The starting design is a 67-residue minibinder whose three helices sit against a flavin reductase like domain-containing protein from Eubacteriales, with the second and third making most of the contact. Every structure and outcome here is a computed prediction, with no binding measurements behind it.

Target sequence: MDFQDKRYDVFRMFNDRWALVTAGDIEHYNTMTIGWGSLGTIWGPPHNGRSIVTVYVSPDRYTHEFLEKNDYFTVSFFPEEYRRDLALLGSRSGRNGDKVAETALTPLAVAHGVDFAQAELTFVCRKLYSHQFEAEKVPEEVHDWIYTRVSPHTMFIGEIVDVIER

Starting binder: SGEKNRAFLAKLKEFAKYAENPTPEGAEKMFEVFTQLLDMSDKIKLEEVPDLAKAYEEAAVFVFQLE

Predicted structure:
């Protein structure tokens, strides 16, 4: 079945299930857990828009540097049994060692990046656009909740060029 | 043990205290406390303590959203 004909739980898959966003290659990559994202369509000829994944990553995170320097990133989803591994990957910096080695996850090389043997669904994305949120354009209540604590997130839009399902 | 569970609960309350501080210092301390929670979680059976498991996961989600 074409991925464009599949049904995704778009309001739950990031927020409730989480994902790993990964950039780089098998020899030099970084990954982190995200709870925000979207699937959608942008640009392209009539009725043939580009299918996209949008993710949001803090400029203070090591993975942000990888997302900036690479043309591709992957977004991977996992069975519930790996929830503790995702908690670790979302809380520790790859600057201080190989955090993936502390988990049950096995990195795999794919055509344009890194996936994981345990992932049930991976979108391989070609980066189309990025922009850091401008704090003054964020609703006041959101700014006061989060952007008094940390720098505004960078939005990364990637076109889906492959889908890996296991 | 009940003692380890009480220590974990106390650490969750410490996390909440720093999570209520909407400053860069609050976020930094909150991240440090969450690292301690992660390490402590290996020493207890969260599946047997649903209230602690829920609070721990909510703390984790908040950490991810700031990163």
């Amino acid at each position: 079945m074409d991925f464009q004909d599949k049904r995704y739980d778009v309001f739950r898959m990031f927020n409730d299930r989480w994902a790993l966003v990964t950039a780089g290659d098998i020899e030099h990559y970084n990954t982190m857990t995200i709870g925000w994202g979207s699937l959608g369509t942008i640009w392209g000829p009539p009725h043939n828009g580009r299918s996209i994944v949008t993710v949001y990553v803090s400029p203070d995170r090591y993975t942000h540097e990888f997302l900036e320097k690479n043309d591709y990133f992957t977004v991977s989803f996992f069975p519930e049994e790996y929830r503790r591994d995702l908690a670790l990957l979302g809380s520790r910096s790859g600057r201080n060692g190989d955090k993936v080695a502390e988990t049950a996850l096995t990195p795999l090389a794919v055509a344009h990046g890194v996936d994981f043997a345990q992932a049930e669904l991976t979108f391989v994305c070609r980066k189309l656009y990025s922009h850091q949120f401008e704090a003054e354009k964020v609703p006041e209540e959101v700014h006061d909740w989060i952007y008094t604590r940390v720098s505004p997130h960078t939005m990364f839009i990637g076109e889906i060029v492959d889908v890996i399902e296991r | 043990s009940g003692e380890k569970n009480r220590a974990f609960l106390a650490k969750l309350k410490e996390f909440a205290k720093y999570a209520e501080n909407p400053t860069p210092e609050g976020a930094e301390k909150m991240f440090e406390v969450f690292t301690q929670l992660l390490d402590m979680s290996d020493k207890i059976k969260l599946e047997e303590v649903p209230d602690l498991a829920k609070a721990y996961e909510e703390a984790a989600v908040f950490v991810f959203q700031l990163e």

The binder's second helix lies along the target's Leu88 and Ser91, flanked by salt bridges to Arg84 and Arg92. Its third helix rests hydrophobic side chains on target residues including Trp18, Trp145 and Ile146, and its final residue reaches the target's Ser58 and Arg61. Near the end of the first helix, the binder's backbone hydrogen-bonds to target Thr148 and Arg149.

## Position 66

Changing the binder's leucine 66 to valine is predicted to be harmless but no help, so the starting design remains the current lead. Leucine touches the target's Ile146, Arg149 and Val150, while the shorter valine reaches only the first two. Other contacts come and go around the interface, and these shifts may roughly cancel.

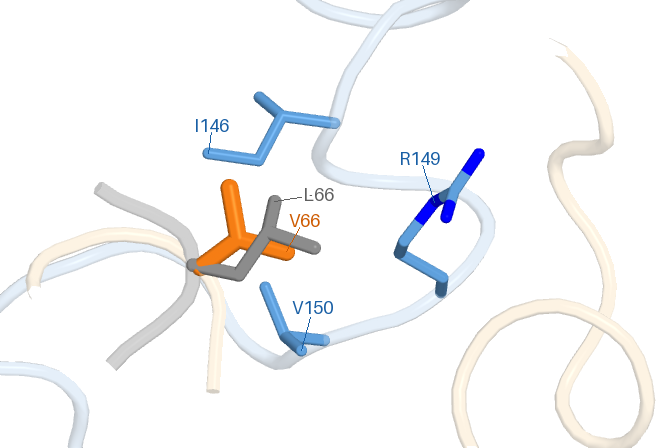
Leucine 66 to valine, with the old side chain in gray, the new one in orange, and target Ile146, Arg149 and Val150 in blue. Each close-up shows one of several predicted models, with close polar atoms joined by dashes; a bond that most other predictions lack is treated as absent in the text.

## Position 19

Predicted affinity falls with alanine 19 to glutamine. Ala19 hydrogen-bonds to the target's Arg149 through its backbone, which glutamine could in principle do too. The variant cannot be placed reliably on the target, so the cause is unclear.

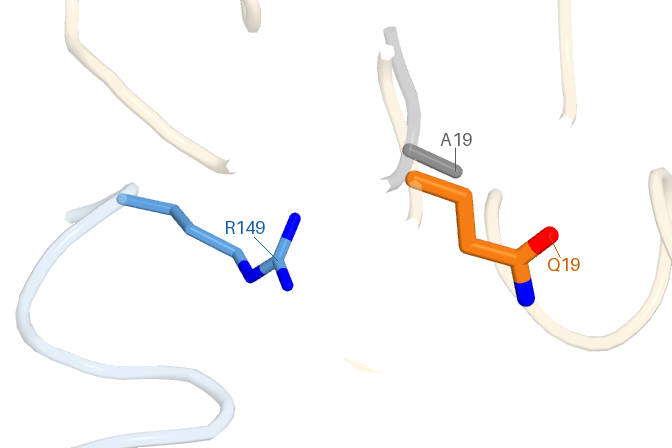
Alanine 19 to glutamine near target Arg149, with the variant overlaid on the earlier pose.

## Position 34

Phenylalanine 34 to leucine brings a large predicted loss. In the current lead, this second-helix ring lies against the target's Ser91. Leucine may be too small to fill the same space, though the variant yields no trustworthy arrangement in which to check.

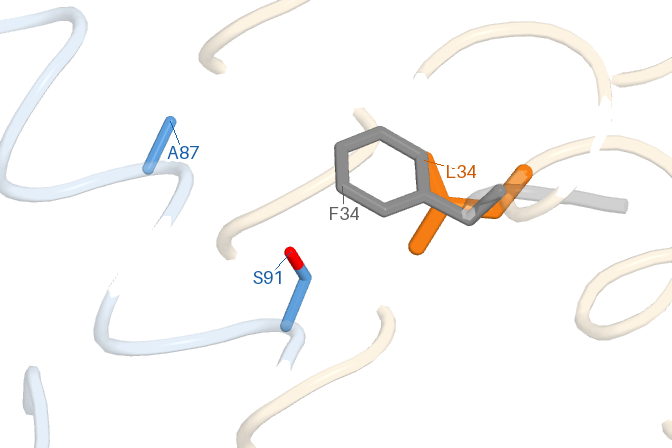
Phenylalanine 34 to leucine beside target Ala87 and Ser91.

## Positions 41 and 66

Together, serine 41 to glutamate and leucine 66 to glutamine are predicted to be very harmful. Ser41 makes a backbone hydrogen bond to the target's Arg84, and Leu66 covers a largely hydrophobic patch. A polar glutamine plausibly suits that patch poorly, but the variant's placement is uncertain and either replacement could be responsible.

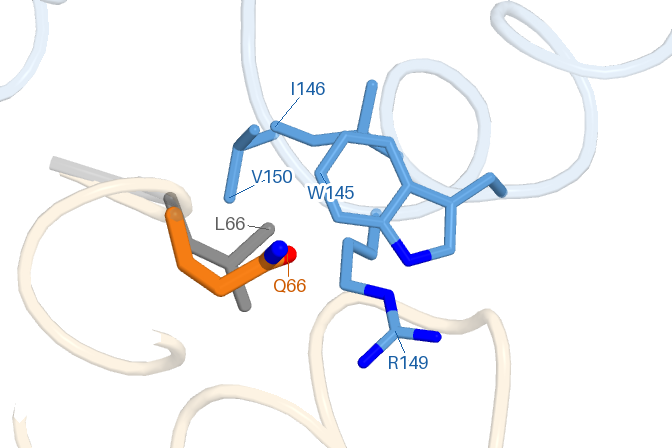
Leucine 66 to glutamine among target Trp145, Ile146, Arg149 and Val150.

## Position 67

With glutamate 67 to asparagine, predicted affinity rises sharply, and this variant becomes the current lead. Glutamate, at the binder's tip, forms a salt bridge with the target's Arg61. Asparagine trades that for a hydrogen bond and keeps the backbone link to target Ser58. It also settles against the target's Met32 and hydrogen-bonds to the backbone of Thr33 and Gly90.

An amide can donate hydrogen bonds as well as accept them, which probably suits this exposed target backbone better than a longer, charged side chain does. The binder's Phe31 and Phe34 also pick up contacts.

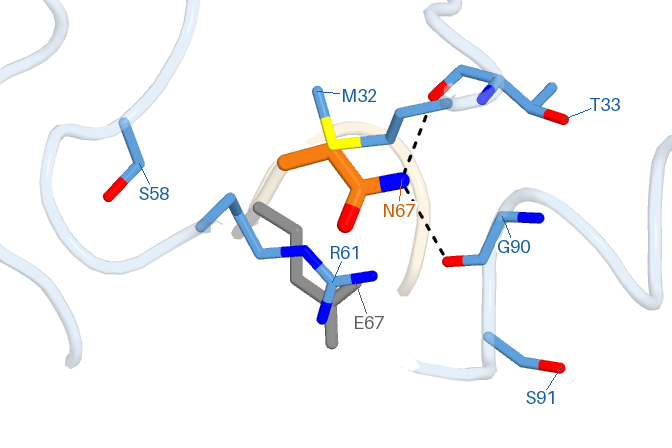
Glutamate 67 to asparagine among target Met32, Thr33, Ser58, Arg61 and Gly90.

## Position 67 again

Asparagine 67 to tyrosine leaves predicted affinity much lower. The binder shifts, and the hydrogen bonds to target Thr33, Ser58 and Gly90 disappear. Tyrosine instead touches the target's Val150 and makes a backbone hydrogen bond to Arg61, suggesting that the ring does not fit where asparagine sits.

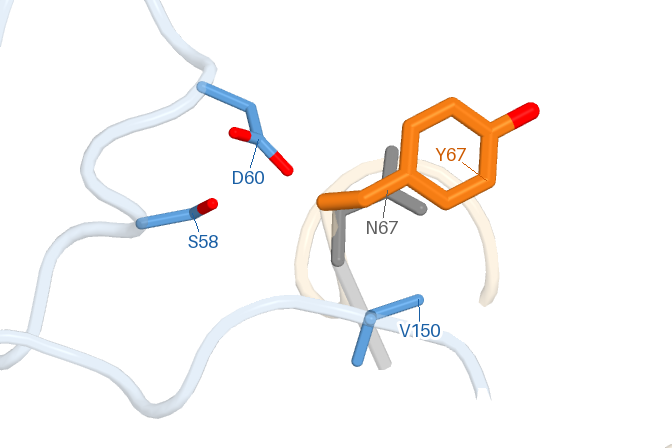
Asparagine 67 to tyrosine near target Ser58, Asp60 and Val150, with the old binder overlaid on the new pose.

## Back to position 66

Predicted affinity decreases steeply with leucine 66 to arginine. No dependable bound arrangement emerges. A likely explanation is that a long, charged side chain cannot stand in for leucine against the target's Ile146 and Val150, especially with the positive Arg149 alongside.

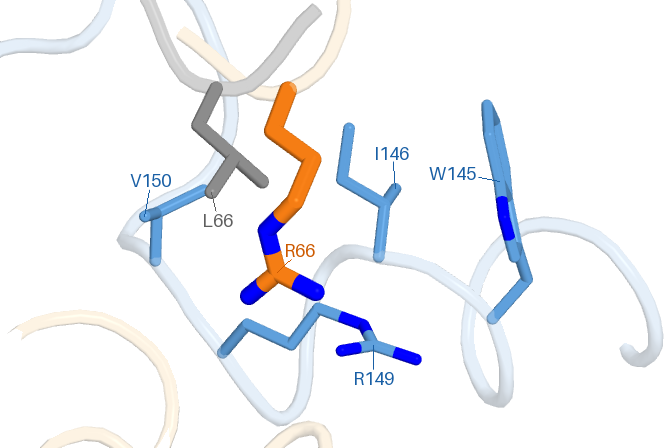
Leucine 66 to arginine, overlaid on the earlier pose, near target Trp145, Ile146, Arg149 and Val150.

## Positions 31 and 39

Pairing phenylalanine 31 to arginine with aspartate 39 to phenylalanine gives a predicted gain, and both second-helix replacements carry forward. Arg31 still leans on the target's Arg61, despite their like charges, and exchanges contact with target Ser91 for a hydrogen bond to the backbone of Gly90. Phe39 gives up the salt bridge to target Arg92 and only grazes the surface.

The binder's Gln65 also gains a hydrogen bond to target Trp145. The new bonds may outweigh the less favorable charges, but neither replacement can be credited alone.

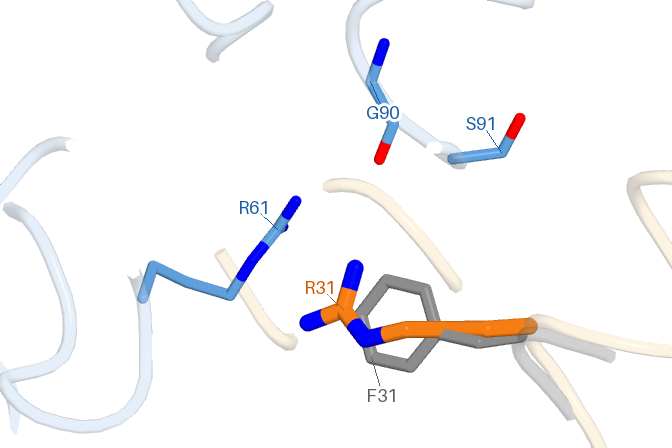
Phenylalanine 31 to arginine beside target Arg61, Gly90 and Ser91.

## Position 23

Threonine 23 to serine leaves predicted affinity about level, and the current lead stands. Either loop residue merely brushes the target's Thr148 and Arg149, so threonine's extra methyl group seems to matter little.

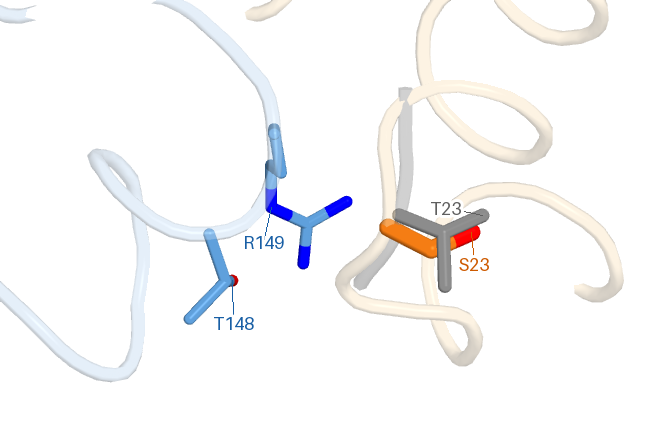
Threonine 23 to serine near target Thr148 and Arg149.

## Positions 61 and 66

A variant combining valine 61 to isoleucine and leucine 66 to isoleucine shows a predicted loss. Binder position 61 still touches the target's Trp18. Ile66 holds on to target Ile146 and Val150 but loses Arg149, and the binder's Gln65 loses its hydrogen bond to Trp145. Valine at 66 also sheds a contact without penalty, so the contacts offer only a partial explanation.

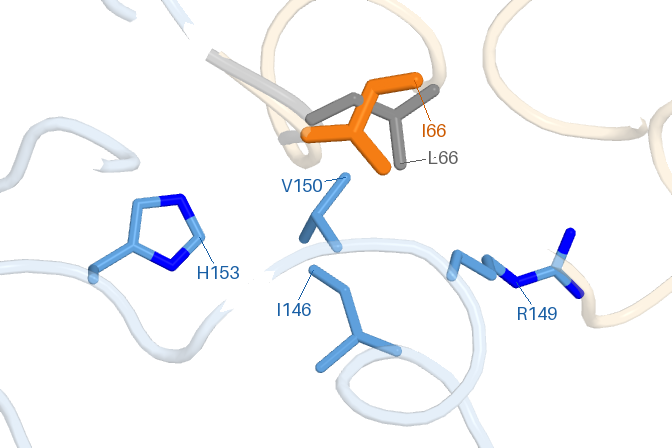
Leucine 66 to isoleucine among target Ile146, Arg149, Val150 and His153.

## Positions 31 and 67

Arginine 31 to tryptophan, together with asparagine 67 to leucine, is predicted to be severely harmful. The binder sits differently, with Trp31 against the target's Arg149 and Leu67 scarcely reaching Ser58 and Arg61. Leucine resembles asparagine in size but has no side-chain hydrogen bonds to offer. That could explain the loss, though the bulky tryptophan may contribute.

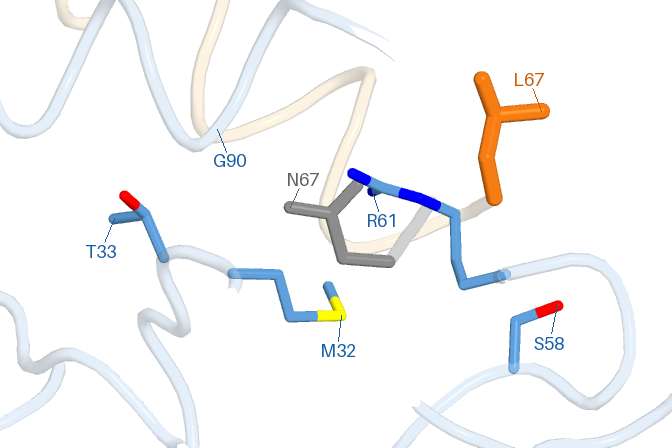
Asparagine 67 to leucine with target Met32, Thr33, Ser58, Arg61 and Gly90.

## Positions 42 and 62

Combine aspartate 42 to glutamate with phenylalanine 62 to aspartate, and predicted affinity decreases. Glu42 preserves the salt bridge to the target's Arg84. Asp62, however, finds no lasting partner, whereas the phenylalanine ring rests on target Trp145 and Arg149. That lost packing is the likelier cause, although the pair does not isolate it.

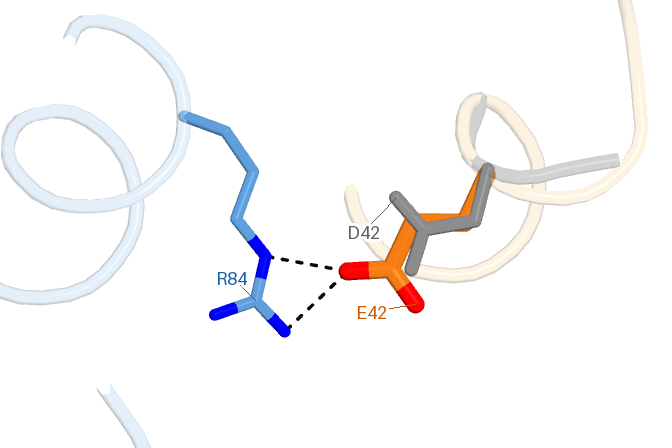
Aspartate 42 to glutamate beside target Arg84.

## Positions 38 and 67

Leucine 38 to tyrosine plus asparagine 67 to leucine produces a large predicted loss. Tyr38 stays on the target's Leu88 and trades contact with Ala87 for Arg84. Leu67 again makes only glancing contacts, and the binder's Arg31 leaves target Arg61. Both variants carrying Leu67 fare badly, which points toward asparagine's missing hydrogen bonds, though each includes a second replacement.

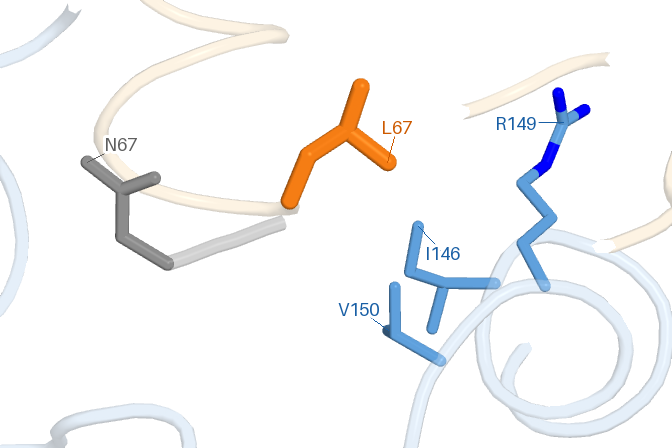
Asparagine 67 to leucine near target Ile146, Arg149 and Val150, with the old binder overlaid on the new pose.

## Positions 38 and 64

With leucine 38 to valine and phenylalanine 64 to isoleucine, predicted affinity is higher, and both join the current lead. Val38 keeps the target's Ala87 and Leu88 and adds Arg84. On the third helix, Ile64 keeps target Trp18 and Thr33 while exchanging Ala87 and Gly90 for Ile34.

The binder's Phe39 now reaches target Leu88, although its Arg31 loses the hydrogen bond to Gly90. The two smaller, branched side chains may let the helices seat more snugly, but their separate contributions are unknown.

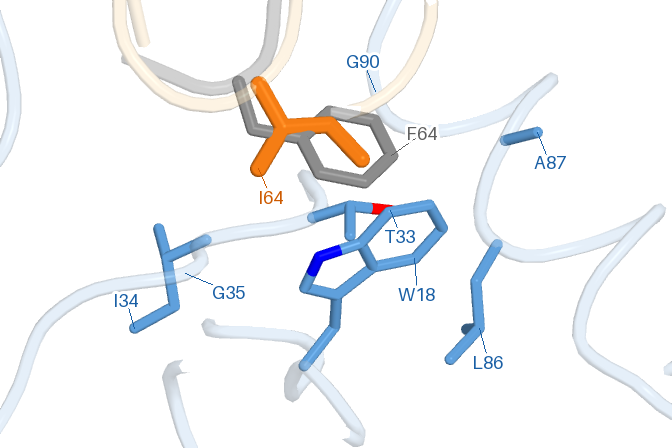
Phenylalanine 64 to isoleucine among target Trp18, Thr33, Ile34, Ala87 and Gly90.

## Positions 22 and 23

Proline 22 to lysine and threonine 23 to serine are together predicted to be neutral, and neither is kept. Lys22 retains the backbone hydrogen bond to the target's Thr148 and adds contact with Arg149, perhaps offset by repulsion between their positive charges. Binder position 23 stays at the fringe.

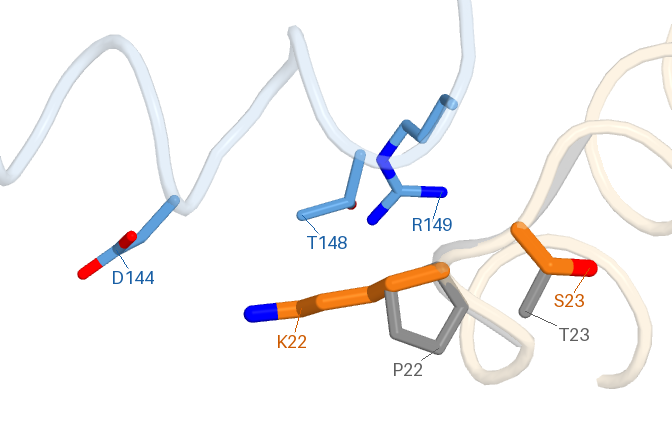
Proline 22 to lysine and threonine 23 to serine near target Asp144, Thr148 and Arg149.

## Position 47

After glutamate 47 to glycine, predicted affinity is essentially unchanged, and the current lead keeps its glutamate. Neither residue makes sustained contact with the target from this loop, which probably explains the tolerance.

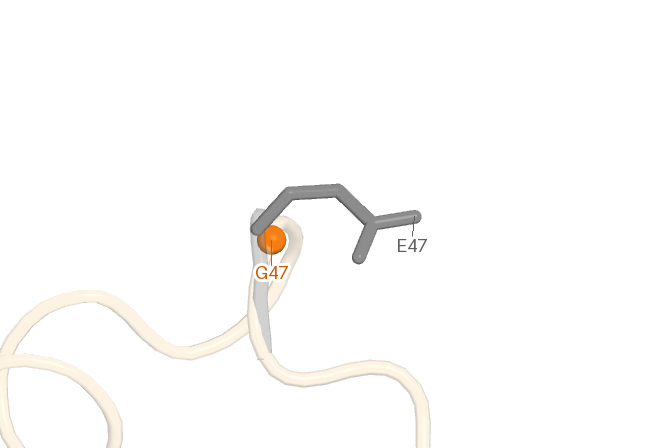
Glutamate 47 to glycine, with no target residue close enough to be drawn.

## What this target wants

The best design overall differs from the start by carrying Arg31, Val38, Phe39, Ile64 and Asn67. Its predicted affinity is much higher, and its interface is modelled with confidence.

Final binder: SGEKNRAFLAKLKEFAKYAENPTPEGAEKMREVFTQLVFMSDKIKLEEVPDLAKAYEEAAVFVIQLN

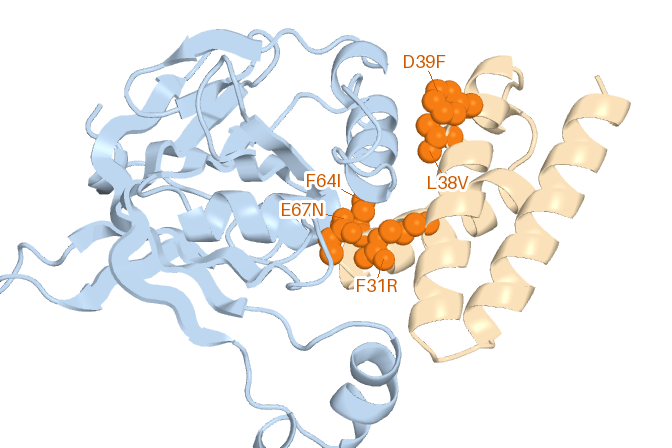
The final complex, with the target in pale blue, the binder in pale orange and side chains that differ from the start as orange spheres.

Above all, the predictions favor asparagine at binder position 67, where a compact amide can hydrogen-bond to the target's Arg61 and the backbone of Thr33 and Gly90. Glutamate and tyrosine fare far worse, as do both pairings with leucine.

Around that polar anchor, they favor hydrophobic side chains of particular shapes: phenylalanine at 34 against target Ala87 and Ser91, leucine or valine at 66 against Ile146, and probably phenylalanine at 62 against Trp145. The binder's Val38 and Ile64 are favored as a pair, as are Arg31 and Phe39. Its acidic residues at 42 and 57 keep salt bridges to the target's Arg84 and Arg83, while its loop positions 22, 23 and 47 tolerate the replacements tried.

The predictions argue against leucine at 34, glutamine at 19 and arginine at 66. More tentatively, because the evidence comes from pairs, they discourage glutamine at 66, aspartate at 62, and isoleucine at both 61 and 66.